A phenylalanine on one strand of a lipocalin-like domain-containing protein from a Marinimicrobia bacterium sits amid this binding site, with other aromatic rings nearby and charged side chains beyond them. The starting design, a 64-residue minibinder, covers it with its third helix. All structures and outcomes here come from computer modelling, and none has been tested in the lab.

Target sequence: MKLFTILFTLMMMSCTISNESVINGAWQYVSGNYKSDDSTTNITSDDVKSIKIYSNNHYSLITQFVSSDNFFAHSGLFNLDGESYTESFKIHKNTEKIGKSETFRYELNNNQLIISNDYMREVWEKIEE

Starting binder: DDDDDDDDDRRRRRAQRRVIGIARAKKNGEKVSSKVLDEAIKEVAEAFGMSKNQAFFYIKLNFR

Backbone model:
């Protein structure tokens, strides 16, 4: 009797906010670590300003290179499946990417989104307000 | 002044061709050596007036 009550209570307390709900909103780029053959490169908000916005199944990203008039942008669909995060490109500065997708691992909480694969790890922070 | 604009345009076009070539090589599963990548970073940084970190990030976005 008490075991079933405890188990039921734990199941009800485990009914939590979904990642699809938590990711919605605006996120700013904080930093990234990127591996190439022989080296590792660290990028920070001193190098780029980047905002990524998620709404429903769509995302939009714009990146400005600090102290320059150069921009990079893409947008499209995103999907969360287990620990996998996929961006499907509908609009992209590099037109060869349109119709393509990229999949990463992700970690998400209310304040931080981490996106990674074998060659990179990016940290994004929720924009308050 | 016209010569400066033409030289700037040639540098940018050359840098963009280098970036496109690297992106195609990566897509095809070919190895891109650190030397080739370093040369592209320097060329992009010079052509676009960027730091080396920014030029690396610009090139990386074209892998994606």
């Amino acid at each position: 009797m008490k075991l079933f009550t405890i188990l039921f209570t734990l199941m009800m307390m485990s009914c939590t906010i979904s990642n699809e709900s938590v990711i919605n909103g605006a996120w700013q780029y904080v930093s990234g670590n990127y591996k190439s053959d022989d080296s590792t490169t660290n990028i920070t908000s001193d190098d780029v300003k980047s905002i990524k916005i998620y709404s429903n199944n769509h995302y939009s990203l714009i990146t400005q290179f600090v102290s320059s008039d150069n921009f990079f942008a893409h947008s499209g669909l995103f999907n969360l499946d287990g620990e996998s995060y996929t961006e499907s490109f509908k609009i992209h500065k590099n037109t060869e990417k349109i119709g393509k997708s990229e999949t990463f691992r992700y970690e998400l909480n209310n304040n931080q989104l981490i996106i990674s694969n074998d060659y990179m790890r990016e940290v994004w922070e929720k924009i308050e307000e | 002044d016209d010569d400066d604009d033409d030289d700037d345009d040639r540098r940018r076009r050359r840098a963009q061709r280098r970036v496109i070539g690297i992106a195609r090589a990566k897509k095809n599963g070919e190895k891109v050596s650190s030397k080739v990548l370093d040369e592209a970073i320097k060329e992009v940084a010079e052509a676009f007036g960027m730091s080396k970190n920014q030029a690396f990030f610009y090139i990386k976005l074209n892998f994606r």

That phenylalanine is the target's Phe65, and the binder's Met50, Gln54, Phe57 and Tyr58 gather around it. Each trial alters the parent sequence, meaning the leading design at that point, and is judged against it.

Trial 1 combines Asn53→Tyr in the third helix with Arg64→Trp at the binder's tail, and predicted affinity is lower. Asn53 had hydrogen-bonded to the backbone of target Asn42, while Arg64 had formed a salt bridge with target Glu122. With both replaced by bulky rings, the model cannot place the binder reliably, so neither change can be singled out. The parent stays.

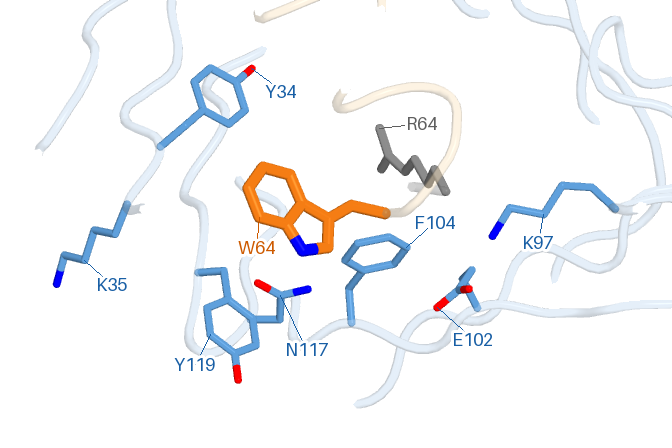
Arg64→Trp near target Lys97, Glu102 and Phe104, with the old side chain gray, the new one orange and the target's residues blue. Dashes in these pictures mark polar contacts in a single prediction; the description keeps to bonds found in a majority of the models.

Trial 2 makes Asn62→Phe in the third helix and is predicted to bind better. The asparagine only grazed the target. The phenylalanine rests against target Phe72, Lys93 and Asn94, with a backbone hydrogen bond to Asn94, and the binder's Tyr58 now reaches Phe72 too. A large nonpolar ring probably covers surface that the small amide left open. This design becomes the parent sequence.

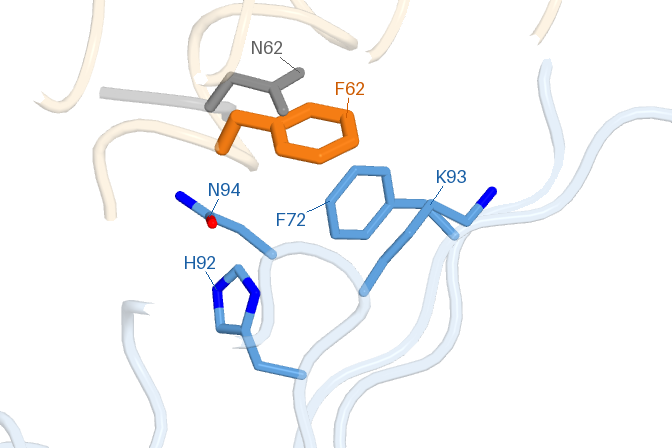
Asn62→Phe with target Phe72, His92, Lys93 and Asn94.

In trial 3, Phe57→Ile and Leu61→Ile, both in the third helix, are predicted to destabilize the complex. Ile57 gains target Tyr34 but loses Tyr29 and Thr63. Ile61 still meets target Phe72, though its backbone no longer bonds to His92. Isoleucine branches close to the backbone and may fit this surface less well at either position. The pair is dropped.

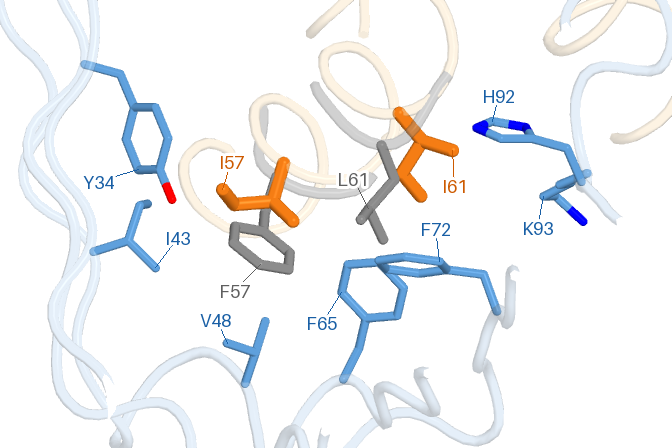
Phe57→Ile and Leu61→Ile among target Tyr34, Ile43, Val48, Phe65 and Phe72.

Trial 4 tries Phe48→Tyr in the second helix, leaving predicted affinity about the same. Either ring lies against target Asn70, and the backbone hydrogen bond to that residue persists. The added hydroxyl finds no evident partner, and the parent is unchanged.

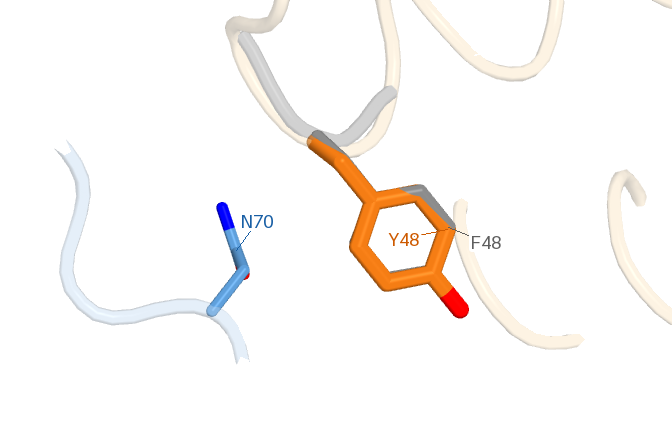
Phe48→Tyr beside target Asn70.

Leu61→His, in trial 5, is predicted to diminish binding. The histidine keeps target Phe72, touches Tyr34 and hydrogen-bonds to Glu122. However, the backbone bond to target His92 goes, and the binder's Lys60 loses its hold on Tyr34 and Glu122. A polar ring may be a poor substitute for leucine among these aromatics, even when it finds a hydrogen bond. Leucine stays.

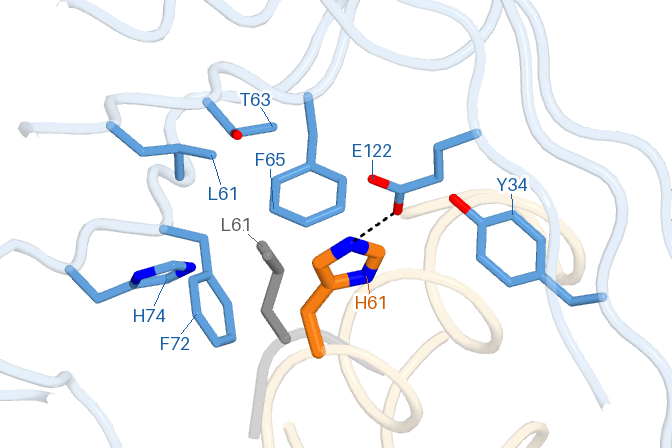
The binder's Leu61→His with target Tyr34, Thr63, Phe65, Phe72, His74 and Glu122.

Trial 6 pairs Arg24→Gly in the first helix with Arg64→Lys, and the design is predicted to bind worse. Glycine gives up the salt bridge to target Glu96, and Lys64 only brushes the target where arginine had leaned on Phe104. Glycine's flexibility could also loosen the helix, though the two changes cannot be separated here. Neither is kept.

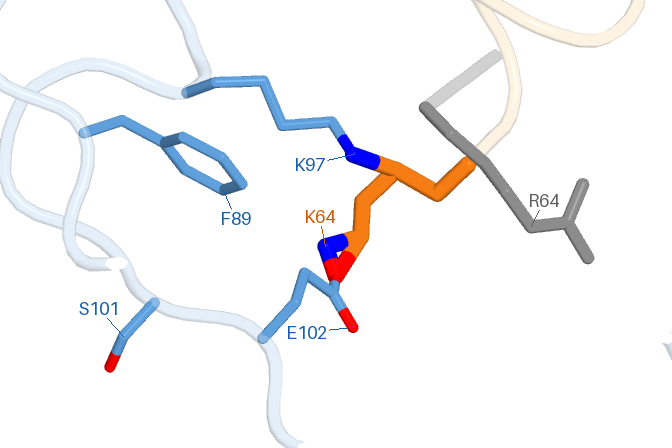
Arg64→Lys near target Phe89, Lys97 and Glu102, with the old binder superimposed on the new pose.

For trial 7, with Phe57→Leu and Phe62→His, predicted affinity is lower. Leu57 picks up target Tyr34 but no longer reaches Tyr29, Val48 or Thr63. His62 retains target Phe72 while letting go of Lys93 and Asn94. Both replacements are smaller than phenylalanine, and reduced nonpolar coverage is a plausible cause. The parent keeps both rings.

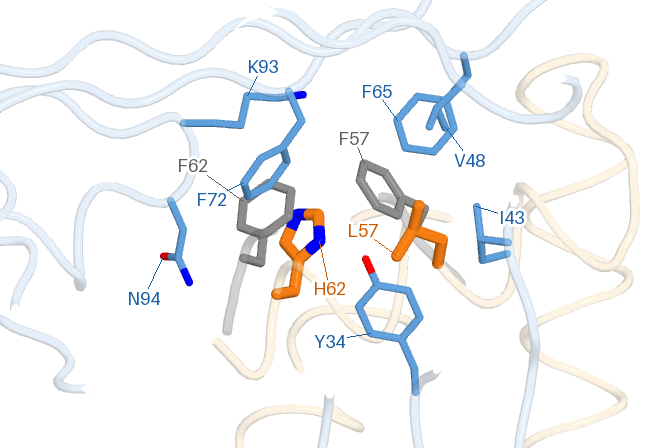
Phe57→Leu and Phe62→His with target Tyr34, Ile43, Phe65, Phe72, Lys93 and Asn94.

Trial 8 introduces Arg12→Lys in the first helix, with no appreciable effect on predicted binding. The arginine was only just in reach of target Asn70, and the lysine makes no lasting contact. This swap preserves the charge at the margin of the site, and it is not carried forward.

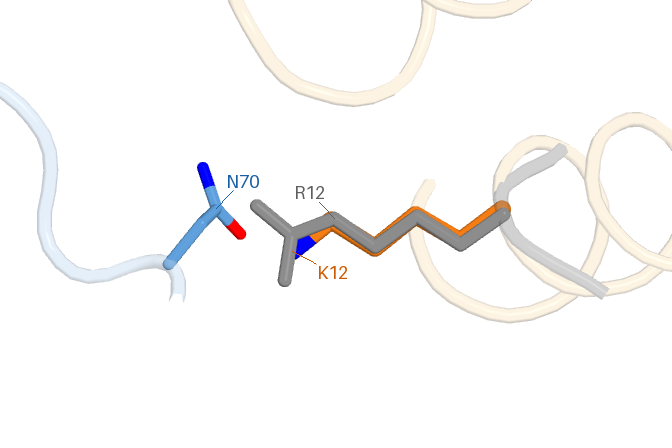
Arg12→Lys near target Asn70.

In trial 9, Phe56→Thr and Lys60→Trp in the third helix leave predicted affinity roughly level. Thr56 keeps target Thr41 but loses Tyr34 and Ile43. Trp60 stays against target Tyr34 and trades the Glu122 salt bridge for contact with Tyr119. A ring added at one position may offset a ring removed at the other. The parent stands.

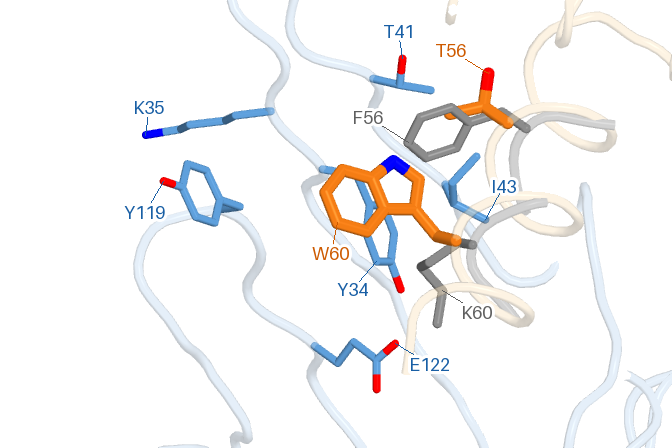
Phe56→Thr and Lys60→Trp with target Tyr34, Thr41, Ile43, Tyr119 and Glu122.

Trial 10 brings together Phe57→Leu and Leu61→Phe, and is predicted to bind far worse. Leu57 again misses target Tyr29 and Thr63. Phe61 takes up Thr63 alongside Phe72 but lacks the backbone bond to His92, and the binder's hydrogen bonds to target Asn42 and Asn70 also disappear. The composition is identical, which suggests that it matters where the ring sits: moving it one helical turn may shift the whole fit. The swap is discarded.

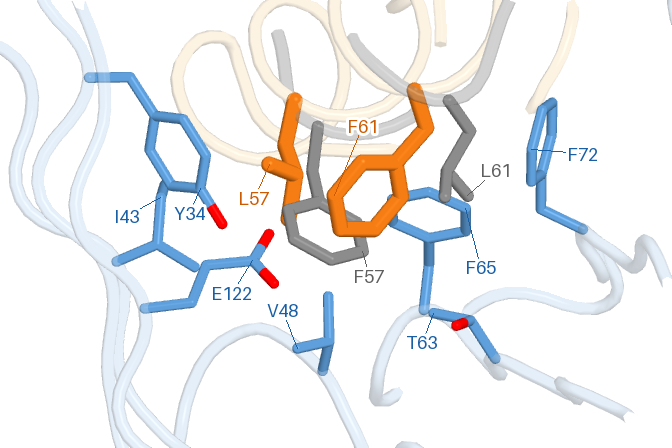
Phe57→Leu and Leu61→Phe amid target Tyr34, Ile43, Val48, Thr63, Phe65 and Phe72.

Arg24→Glu, in trial 11, makes little difference to predicted affinity. The salt bridge with target Glu96 gives way to two negative charges close together. That sounds costly, but the pair may be exposed enough for water to screen it, and the bridge appears dispensable. The parent retains arginine.

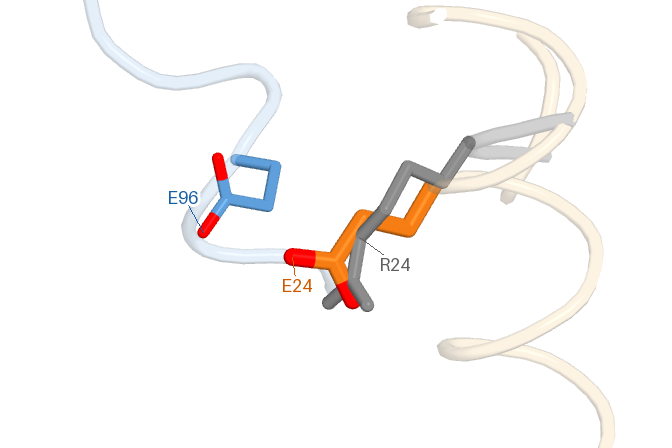
Arg24→Glu next to target Glu96.

Trial 12 makes Gln54→Arg in the third helix and is predicted to destabilize the complex severely. The glutamine had hydrogen-bonded to the backbones of target Asp47 and Val66 while lying against Phe65. With arginine, no dependable binding arrangement emerges. A compact amide can both donate and accept hydrogen bonds, and the longer, donor-only arginine probably cannot fit the same niche. Glutamine remains.

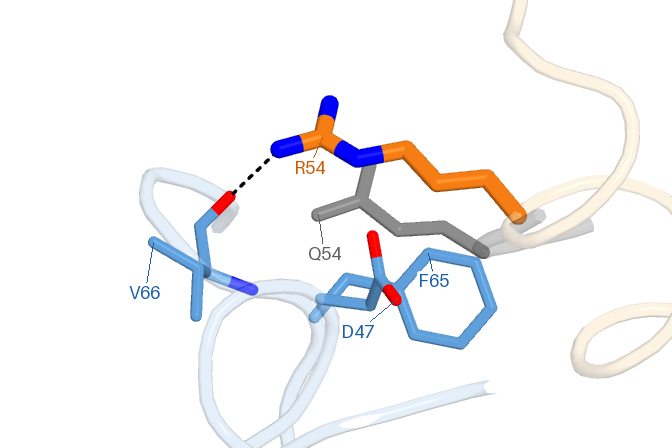
Gln54→Arg with target Asp47, Phe65 and Val66.

With Arg64→Asp in trial 13, predicted binding is essentially unchanged. Contact with target Phe104 is lost, and the aspartate merely skims Phe89, Lys97 and Glu102. Tolerance of a charge reversal suggests that the tail contributes little, and hints that the accompanying changes mattered more in trials 1 and 6. The parent is retained.

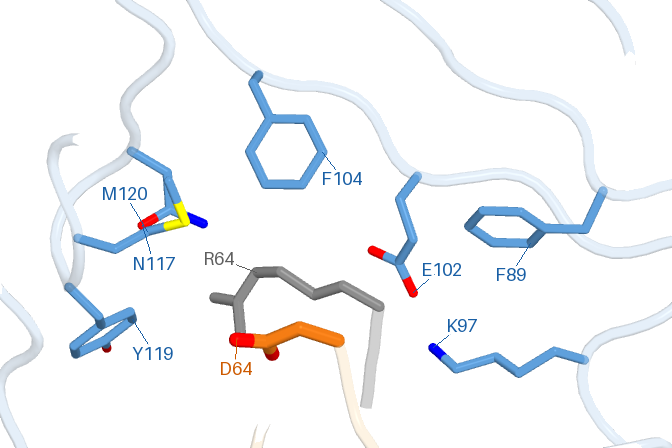
Arg64→Asp near target Phe89, Lys97, Glu102 and Phe104.

Trial 14 joins Phe48→Tyr with Lys60→Met, and predicted affinity is higher. Tyr48 still lies against target Asn70, with its backbone bond moving to Ser68. Met60 gives up the Glu122 salt bridge but holds target Tyr34 and adds Ser36. Since Tyr48 alone was neutral, the methionine is the likelier source of the gain, either by itself or in combination. Its flexible, uncharged chain may suit the face of Tyr34, whereas the bulkier tryptophan, paired with Thr56, brought no net benefit. Both changes enter the parent sequence.

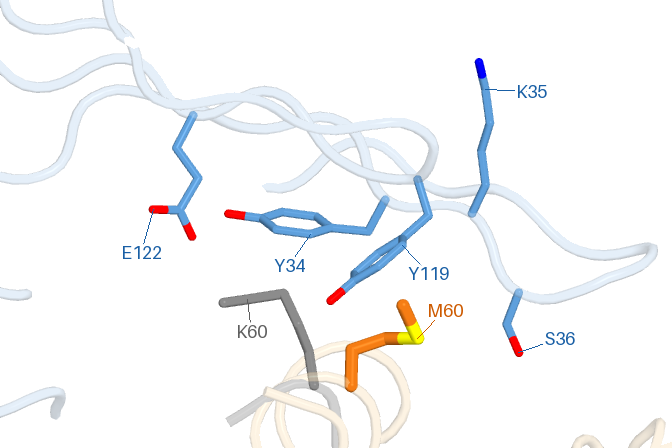
Lys60→Met with target Tyr34, Ser36, Tyr119 and Glu122.

In trial 15, Arg24→Pro is predicted to diminish binding. Contact with target Glu96 vanishes, and so do salt bridges from binder Arg12 and Lys26 to target Asp69 and Asp37. Because glutamate was tolerated at position 24, losing the Glu96 bridge is an unlikely explanation. Proline, like glycine, is a poor helix former and probably disturbs the first helix. It is not adopted.

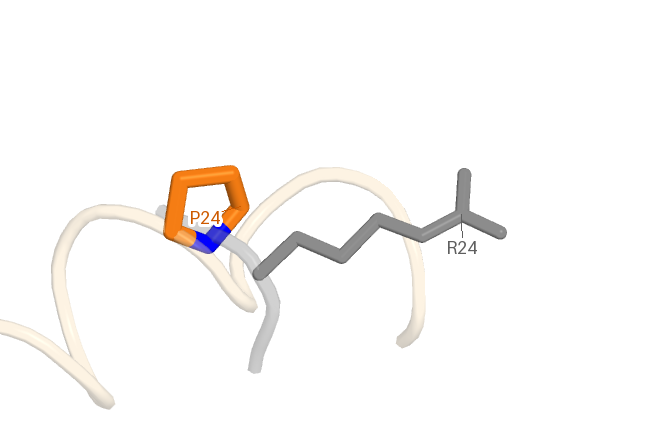
Arg24→Pro, with the old binder superimposed on the new pose and no target residue near enough to draw.

Trial 16 combines Lys27→Asp in the first helix with Phe63→Lys in the third, and is predicted to boost binding. Lys27 had sat near the like charge of target Lys100, whereas Asp27 forms salt bridges with both Lys97 and Lys100. Position 63 keeps its backbone bond to Lys97. The binder's Lys26 now pairs with target Glu102, though it also comes close to Lys97. Turning repulsion into attraction is an appealing explanation, but neither change is tested alone. Both pass into the parent sequence.

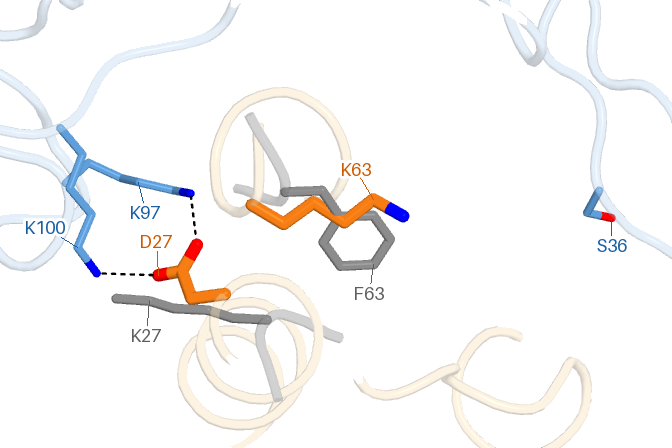
Lys27→Asp and Phe63→Lys with target Ser36, Lys97 and Lys100.

Trial 17 makes Asp2→Asn in the binder's opening loop, and predicted affinity holds steady. Neither side chain has a lasting contact with the target. The binder's Arg64 picks up target Glu102, to no evident benefit, and the parent stays as it is.

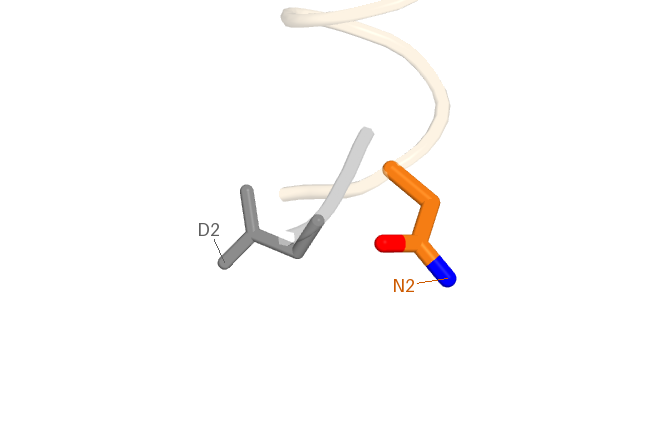
Asp2→Asn, with no target residue close enough to be shown.

The best design overall is the one from trial 16, carrying Lys27→Asp, Phe48→Tyr, Lys60→Met, Asn62→Phe and Phe63→Lys. It is predicted to bind far better than the starting design, and its interface is modelled with confidence.

Final binder: DDDDDDDDDRRRRRAQRRVIGIARAKDNGEKVSSKVLDEAIKEVAEAYGMSKNQAFFYIMLFKR

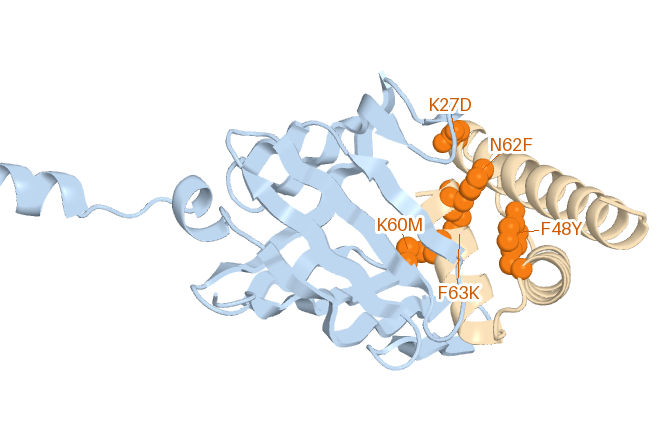
The whole final complex, with the target pale blue, the binder pale orange and the side chains that differ from the start as orange spheres.

The predictions favor a binder whose third helix fits closely over the target's aromatic strands. They favor glutamine at binder position 54, bonding to the backbones of target Asp47 and Val66, and phenylalanine at 62, against target Phe72, Lys93 and Asn94. Leucine at 61 suits target Phe72. Phenylalanine at 57 spans the target surface from Tyr29 to Phe65, and every design replacing it fares worse, although always with a second change. Around this core, the evidence from paired changes supports methionine at 60 beside target Tyr34 and aspartate at 27 facing target Lys97 and Lys100.

The predictions argue against arginine at binder position 54, histidine at 61, moving the ring from 57 to 61, and proline or probably glycine at 24. Positions 2, 12 and 64 appear more forgiving. Charge pairs with target Glu96 and Glu122 seem to matter less than well-fitted nonpolar side chains and an intact helix.